An antibody Fv against a Vibrio fimbrial protein

A glutamate on a loop of the target, a Vibrio fimbrial protein, lay where the antibody's heavy and light chains met, touched by both and surrounded by a largely acidic surface. The structures and outcomes described here were all computed, and none was measured in an assay.

Target sequence: INMKKILFLVGVSSCLLTGQALATSGNATLSSSGNLVASSCDFELQDTTGSPLSSVSLPDISESNVFKLTNNGLATDEFGSPFQLAFSNCENTESIRMTYSEDAQTGTAEGINLVLVDASVKQDPSSIPNLFISGASTGVKQFSINYERNVENNEDVVIGSAAKVFNFVVTYL

Starting Fv: VH: EVKLVESGGDLVKPGGSLKLSCAASGFTFSNYDMSWVRQTPDKRLEWVATIYKGSSSPYYPDSVKGRFTISRDNAKNTLYLQIDSLKSEDTAIYFCARLVGNSLFLYWGQGTSVTVSS VL: DIVMTQSPATLSVTPGDRVSLSCRASQTINKLLHWYQQKSHESPRLLIKFATRLVSGIPSRFSGSGSGSDFTLSINSVEPEDVGVYYCQNRHGATYTFGGGTKLEIK

The predicted pose of the binder on its target:
């Protein structure tokens, strides 16, 4: 049912409907930087079709789907938003290293964090493996941003918005 | 039982430094965000640092940024607060607190007292 | 930053009284408002989370109300053990802000 049709009906503040907005939304801003002076490759953050991007919007996750997760559990891949780090024009590079940092999460949601994921495994900057270029002049490394539940009790889940900035730093070896 | 025990509070002179510790037990320390909250002599509570369980950089209010450094040793289940360039305004009882989710300070230690006096 | 303003600064009551403590945020914070009690020589204790949700183990005489920027902690029949200071707290962005506190005392 379209909410706008319901707005013709006088005095129904529940036209916002209690079932509407029963989901947490996620937005991740992706920022990258490199050592401009020492670069032997070009790097770009892209969607999975190869178009440049600077943010991803995650699929909404309902309160009931958050309730199915355990504390520190990741949402299933359907709630994630894939992106890729593309590299090109690489010369004489034996390997590259990627690190990242996160700004503090903002927004109104509680009990949910945005996290970086590689192949369904949550990443931590202290443990990200090196990227290697085995003589290739171009390539991509795919990641996702997904939701992680960070509360033990369902009563501590509050639906709302979640936003986080992920800052990627590429270092040439 | 969740337990947080602060130590390292002392009487120090302005411009000095101090390192506070918080020993944690009764929970998997590495799974939780941790904060320091201080209570000044006028009984006001002021948050001073948060360190996250994951990769997010620690965060500080402007009033202490650059002078306070929060850190953790997950192998020792210990939270730390390094306080440099101490000012008289830093006189307070310092509490270690465990966050639940993003905004709840559910568990608190008993506090350790820091006095900055000439 | 958000400013959290509590009133009154001190509230003197007789056991059995119904009391209300006020907390006002300088901008809307929806329901992201928590209440703490601190008794003399003790650490703060969480009473109410998300403006209205009573924490397990806290007596039912405590309740919270409000949304947006104006919030109230109510005690429907004050007991002598309720003496202490009450703080509201919010997280906005990555910062945590406490109100100045309301001291509850018995006449």
């Amino acid at each position: 049912i379209n909410m706008k049709k319901i707005l013709f009906l006088v005095g129904v503040s529940s036209c916002l409907l209690t079932g509407q907005a029963l989901a947490t939304s996620g937005n991740a801003t992706l920022s990258s930087s490199g050592n401009l002076v020492a670069s032997s490759c070009d790097f770009e953050l892209q969607d999975t079709t190869g178009s440049p991007l600077s943010s991803v919007s995650l699929p909404d996750i309902s309160e009931s789907n958050v309730f199915k997760l355990t504390n520190n559990g990741l949402a299933t891949d359907e709630f994630g938003s894939p992106f890729q780090l593309a590299f090109s024009n690489c010369e004489n590079t034996e390997s590259i290293r990627m690190t990242y940092s996160e700004d503090a999460q903002t927004g109104t949601a509680e009990g949910i964090n945005l996290v970086l994921v590689d192949a369904s495994v949550k990443q931590d900057p202290s443990s990200i493996p090196n990227l290697f270029i085995s003589g290739a002049s171009t390539g991509v490394k795919q990641f996702s941003i997904n939701y992680e539940r960070n509360v033990e009790n369902n009563e501590d889940v509050v639906i709302g918005s979640a936003a986080k900035v992920f800052n990627f730093v590429v270092t040439y070896l | 039982e969740v337990k947080l025990v602060e130590s390292g509070g002392d009487l120090v002179k302005p411009g000095g430094s101090l390192k506070l510790s918080c020993a944690a037990s009764g929970f998997t320390f590495s799974n939780y965000d941790m904060s320091w909250v201080r209570q000044t002599p006028d009984k006001r509570l002021e948050w001073v640092a948060t360190i996250y369980k994951g990769s997010s950089s620690p965060y500080y209010p402007d009033s202490v940024k650059g002078r306070f450094t929060i850190s953790r040793d997950n192998a020792k289940n210990t939270l730390y607060l390094q306080i440099d360039s101490l000012k008289s305004e830093d006189t307070a009882i310092y509490f270690c607190a465990r966050l639940v989710g993003n905004s709840l300070f559910l568990y608190w230690g008993q506090g350790t007292s820091v006095t900055v006096s000439s | 930053d958000i400013v959290m303003t509590q009133s009154p600064a001190t509230l003197s009551v007789t056991p059995g009284d119904r009391v209300s403590l006020s907390c006002r945020a300088s901008q809307t914070i929806n329901k992201l408002l928590h209440w703490y009690q601190q008794k003399s020589h003790e650490s703060p204790r969480l009473l109410i989370k998300f403006a209205t949700r009573l924490v397990s183990g806290i007596p039912s005489r405590f309740s919270g109300s409000g949304s947006g920027s104006d919030f109230t902690l109510s005690i429907n029949s004050v007991e002598p053990e309720d003496v202490g200071v009450y703080y509201c707290q919010n997280r906005h962005g990555a910062t945590y802000t406490f109100g100045g506190g309301t001291k509850l005392e018995i006449k």

Antibody residues are marked HC or LC and numbered sequentially along each chain; unmarked residues are the target's. That glutamate, E110, was held by HC N102 and HC S103 of CDR-H3 and flanked by LC L32 and LC F50. On one side, HC K53 formed a salt bridge with E148. On the other, the framework residue LC K49 paired with E155 and D156. Each variant was made from the best design so far, the template.

The first variant, HC G54A with LC F50S and LC G93F, was a far poorer predicted binder. LC F50 in CDR-L2 had rested against E110, D156 and V158, a surface serine could hardly cover. Both glycines had grazed the target and may have had little room to grow. No reliable complex emerged to distinguish these explanations.

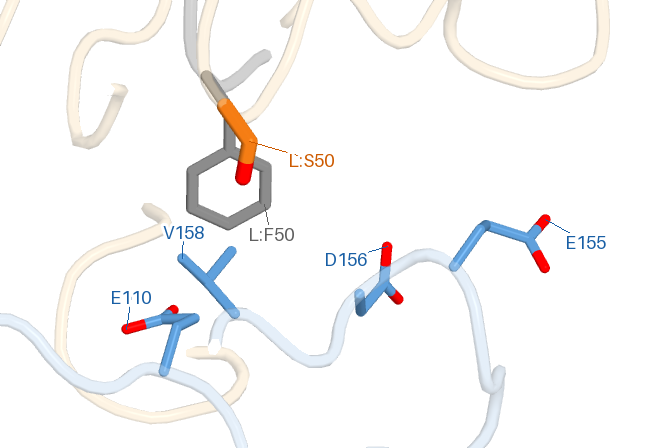
LC F50S near E110, D156 and V158, with the old side chain gray, the new one orange and target residues blue. Throughout, dashed lines are the polar contacts of just the one model drawn; the text follows the consensus of the predictions, so the two can differ.

HC K53S, HC S55G and LC R53K together were strongly disfavored by the calculation, which could not place the antibody with confidence. HC K53 in CDR-H2 had bonded to N72 as well as E148, HC S55 had leaned on P125, and LC R53 had bonded to the E155 backbone. Losing the salt bridge was a plausible cost.

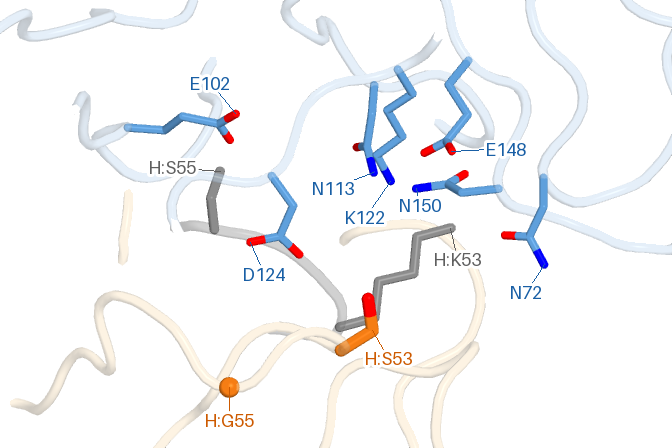
HC K53S and HC S55G, laid onto the template's pose, near N72, D124 and E148.

Predicted affinity was far lower with HC Y32Q, HC S55Y and HC S103R. HC Y32 in CDR-H1 had hydrogen-bonded to E152, while the serines had sat against P125 and E110. Arginine might seem a natural partner for E110, but its bulk may not have fitted. The new contacts could not be trusted.

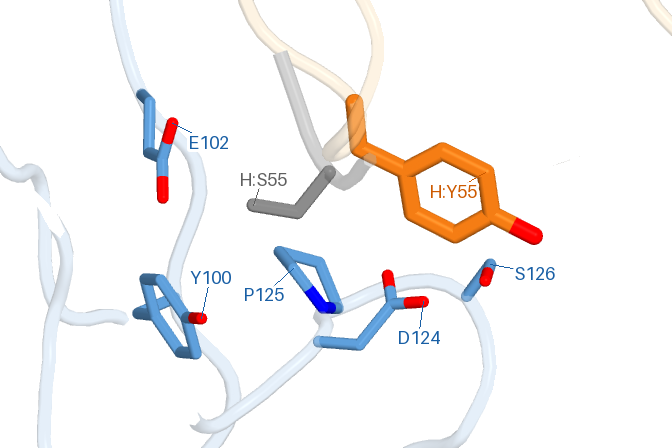
HC S55Y beside E102, D124 and P125.

A variant carrying HC K53E, HC S103N, LC K49Y and LC R91N underperformed badly in silico and had no dependable pose. It removed both salt-bridging lysines and put a carboxylate where it would probably repel E148. It also altered the hydrogen-bond partners of E110 and the Q105 backbone, so charge need not have been the whole explanation.

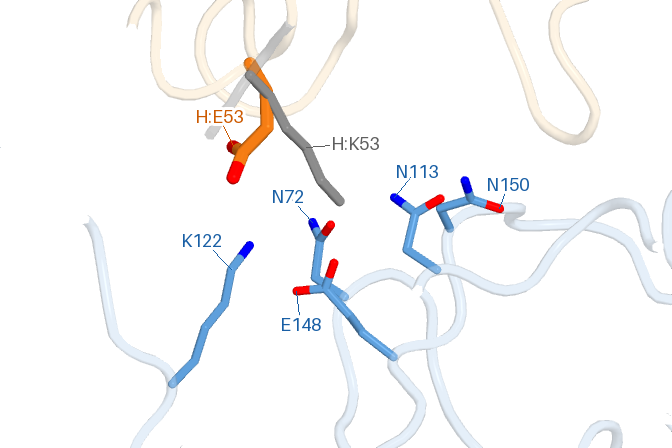
HC K53E, laid onto the template's pose, near N72, K122 and E148.

The combination of HC S55I, HC S103I and LC F50Y was heavily disfavored by the calculation. Isoleucine lacks the hydroxyl that HC S103 had offered E110, and the other substitutions added bulk by P125 and by D156 and V158. With the complex left uncertain, lost bonding and crowding were only inferences.

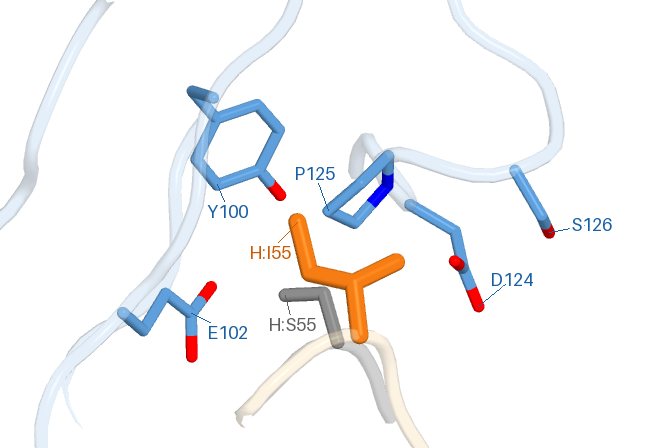
HC S55I, laid onto the template's pose, beside D124, P125 and S126.

HC G54S, HC L99N and HC N102Y gave a better predicted binder, which became the template. The tyrosine preserved the asparagine's hydrogen bond to N113 and its backbone bond to E110, gave up the bond to G111, and laid its ring against Q105 and N113. That added surface probably helped, though no substitution was isolated; HC S54 only brushed the target and HC N99 had no lasting contact. Nearby, HC V100 settled against D156, and HC S103 traded its side-chain bond to E110 for packing. HC S57 lost its backbone bond with E102, and LC L32 drew away from E110.

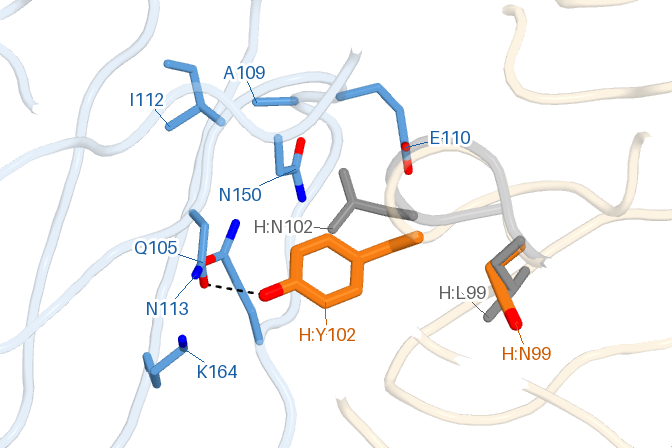
HC N102Y and HC L99N, with Q105, E110 and N113.

With HC K53S, HC P58T, HC Y102Q and LC L32G, predicted affinity fell sharply and no convincing complex formed. The substitutions took away the lysine facing E148, the ring against Q105 and N113, and the leucine against T108. Any of these could have mattered, whereas HC P58 had made no steady contact.

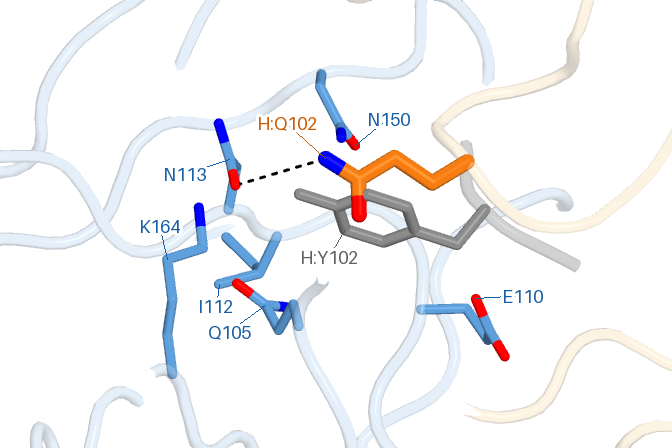
HC Y102Q among Q105, E110 and N113.

HC Y52F, HC S56T, HC Y59W and HC G101Q made a much poorer predicted binder, with no reliable placement. In CDR-H2, HC Y52 had touched A104, and HC Y59 had covered D103 and A104 while bonding to the A104 backbone, a geometry tryptophan might not reproduce. HC G101 in CDR-H3 had skimmed E110, N150 and V151, perhaps leaving no space for glutamine.

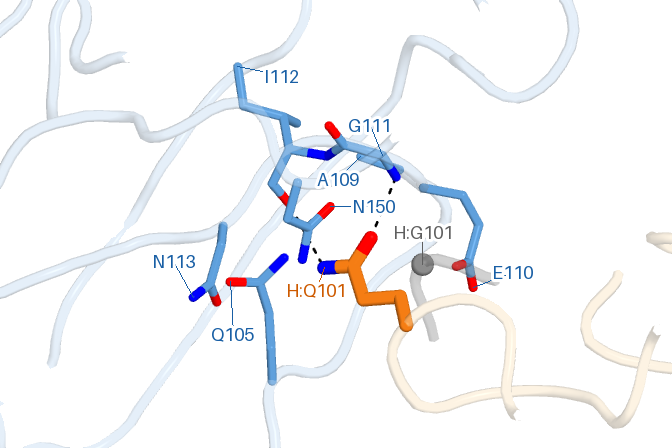
HC G101Q near E110, N113 and N150.

The calculation strongly disfavored HC Y59S, HC G101Y and LC R91F, leaving their contacts undetermined. Serine removed the ring from D103 and A104, while tyrosine introduced one where there had been no side chain. In CDR-L3, phenylalanine could not donate the hydrogen bond that LC R91 had made to the Q105 backbone.

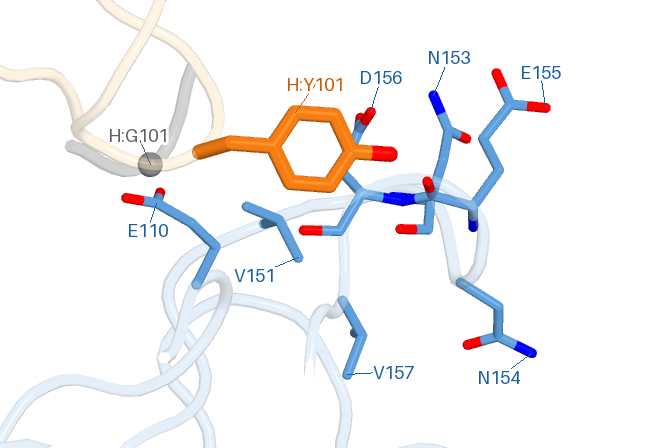
HC G101Y, laid onto the template's pose, near E110, V151 and D156.

HC S55N, HC V100F and HC G101A underperformed by a wide margin in silico. HC S55 had lain against S126 and HC V100 against D156. Enlarging adjacent CDR-H3 residues may have kept the loop from seating, although no trustworthy structure was available to show it.

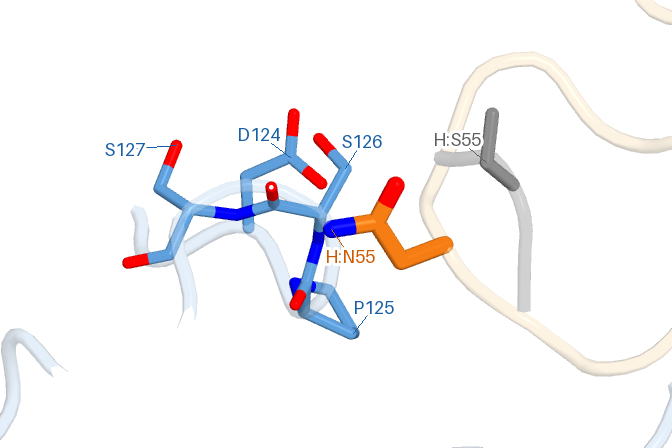
HC S55N, laid onto the template's pose, beside P125 and S126.

Predicted affinity was much lower for HC G101E, LC R91P and LC A94Y, and the pose was unresolved. The new glutamate would have approached the like charge of E110. Proline removed the donor to Q105 and may have distorted CDR-L3, where tyrosine also replaced an alanine just touching A104 and T106.

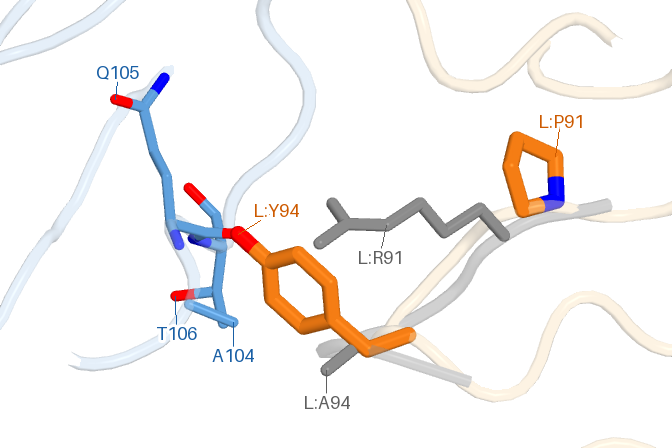
LC A94Y and LC R91P, laid onto the template's pose, beside A104, Q105 and T106.

The variant with HC Y32R, HC Y102W and LC R91Y was a far poorer predicted binder. Each substitution replaced a hydrogen-bonding side chain, facing E152, N113 and the Q105 backbone respectively. The replacements can also donate hydrogen bonds, but with different reach and direction, which may be why no credible complex appeared.

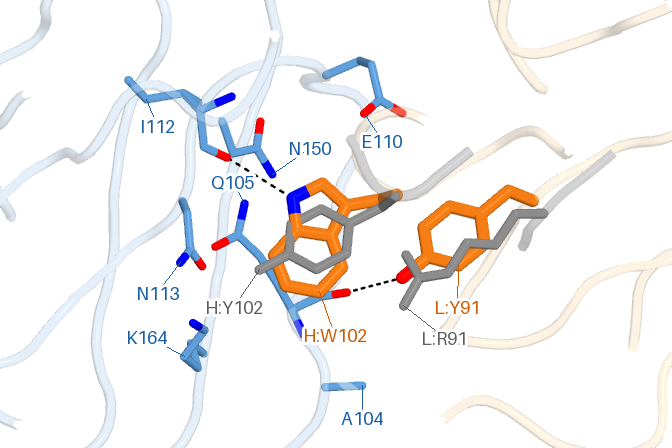
HC Y102W and LC R91Y near Q105, E110 and N113.

HC L104Y, LC K31T and LC L32H outperformed the template in silico and were carried forward. HC L104 had lacked a steady contact, whereas tyrosine reached D156, lying against it and donating a hydrogen bond. In CDR-L1, histidine exchanged leucine's packing against T108 for a bond to its backbone and contact with E110. LC position 31 stayed clear of the target. Polar rings plausibly suited this acidic surface better than leucines. Meanwhile HC S103 regained its side-chain bond to E110 in place of packing, both it and HC Y102 lost their backbone bonds to E110, and HC S56 settled against P125.

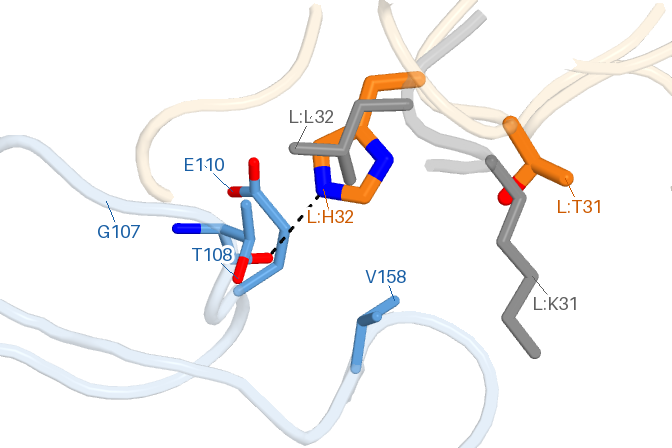
LC L32H and LC K31T near T108, E110 and V158.

HC Y52G, HC S55G, LC R53K and LC G93D were favored by the calculation and entered the template. Neither glycine held the target, so the packing of HC Y52 against A104 was lost, but HC S54 gained a hydrogen bond to D124. A more flexible CDR-H2 may have allowed this. LC K53 kept arginine's bond to the E155 backbone, and LC D93 merely grazed T106. Since HC S55G and LC R53K were tolerated here, HC K53S became the likelier cause of the second variant's decline, though the templates differed.

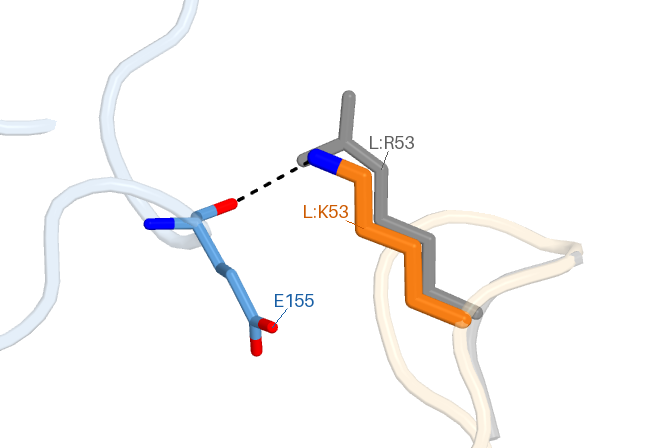
LC R53K beside E155.

HC S56T, HC Y59P and HC S103N lowered predicted affinity greatly. Threonine still met P125, and asparagine both bonded to and lay against E110. Proline kept contact with A104 but lost tyrosine's packing and hydrogen bond at D103, and the bond from HC S54 to D124 disappeared. The visible losses thus pointed toward CDR-H2, without clearing the asparagine.

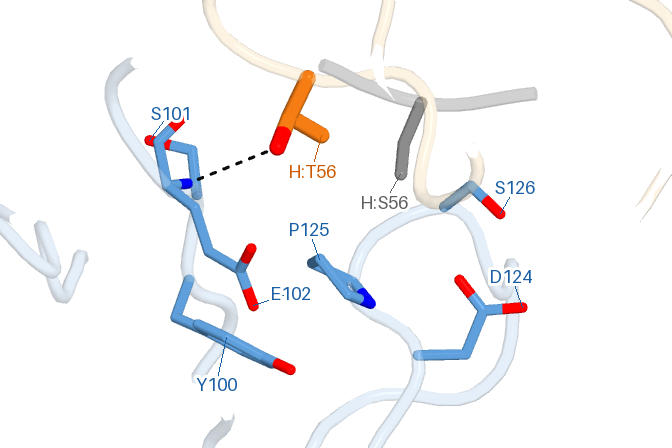
HC S56T near E102, D124 and P125.

HC R98Y, HC S103G and LC R91G were strongly disfavored by the calculation, and the antibody adopted a different pose. The glycines lost the hydrogen bonds to E110 and the Q105 backbone, which may have helped fix its orientation. HC position 98, formerly brushing E152, now brushed E78, and LC G91 ended up near Q142.

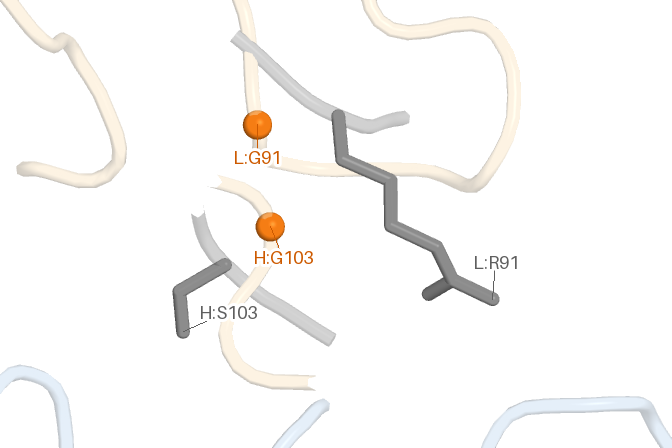
LC R91G and HC S103G, with the template laid onto the new pose and no target residue close enough to draw.

A variant combining HC S54A, HC G101A, LC F50Y and LC K53S underperformed severely in silico. HC A54 touched D124 but could not hydrogen-bond to it, and LC S53 no longer reached E155. HC A101 pressed against E110, while LC Y50 and LC H32 lost the packing there, suggesting a rearrangement around the added methyl group. HC Y102 recovered its backbone bond to E110 but no longer lay against N113.

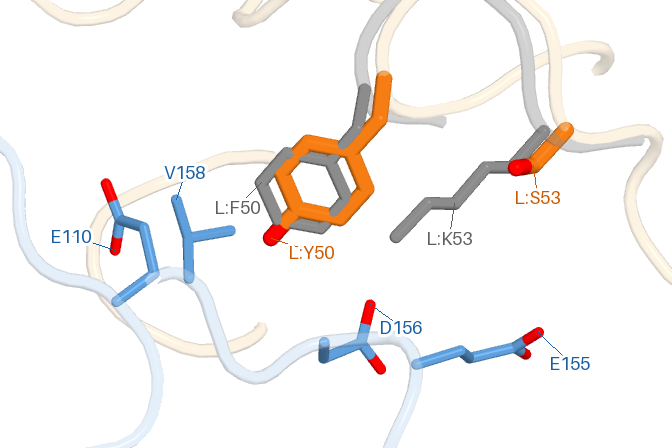
LC F50Y and LC K53S near E110, E155, D156 and V158.

The best design overall carried HC Y52G, HC G54S, HC S55G, HC L99N, HC N102Y and HC L104Y, together with LC K31T, LC L32H, LC R53K and LC G93D. It was a far better predicted binder than the starting Fv, with a confidently modelled interface.

Final Fv: VH: EVKLVESGGDLVKPGGSLKLSCAASGFTFSNYDMSWVRQTPDKRLEWVATIGKSGSSPYYPDSVKGRFTISRDNAKNTLYLQIDSLKSEDTAIYFCARNVGYSYFLYWGQGTSVTVSS VL: DIVMTQSPATLSVTPGDRVSLSCRASQTINTHLHWYQQKSHESPRLLIKFATKLVSGIPSRFSGSGSGSDFTLSINSVEPEDVGVYYCQNRHDATYTFGGGTKLEIK

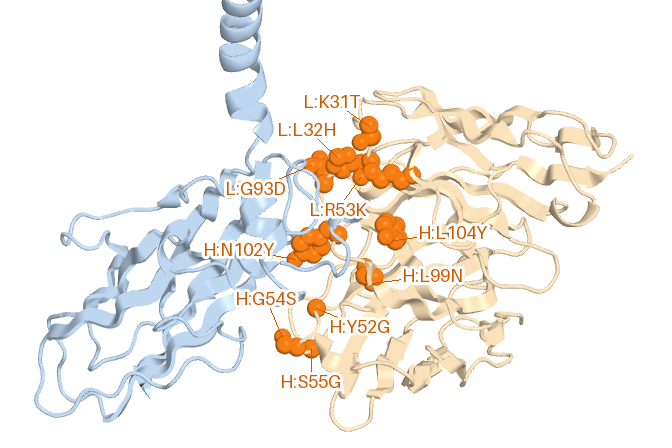
The final complex, with the target pale blue, the antibody pale orange and side chains that differ from the start as orange spheres.

The predictions favored meeting this target's carboxylates with well-placed positive charges and hydrogen-bond donors. That meant HC K53 against E148, LC K49 against E155 and D156, and hydroxyls from HC Y32, HC S54, HC S103 and HC Y104 for E152, D124, E110 and D156 respectively. Aromatic rings supplied much of the packing: HC Y102 on Q105 and N113, HC Y59 on D103 and A104, and LC H32 and LC F50 around E110. Long basic side chains reached the target's backbone, LC R91 at Q105 and either lysine or arginine from LC position 53 at E155.

Because substitutions always came in groups, these preferences remained inferences. The calculation favored keeping HC G101, and it accepted glycine at HC positions 52 and 55. It consistently disfavored variants that removed a salt-bridging lysine, gave HC position 101 a side chain, or replaced HC Y59, HC S103, LC F50 or LC R91.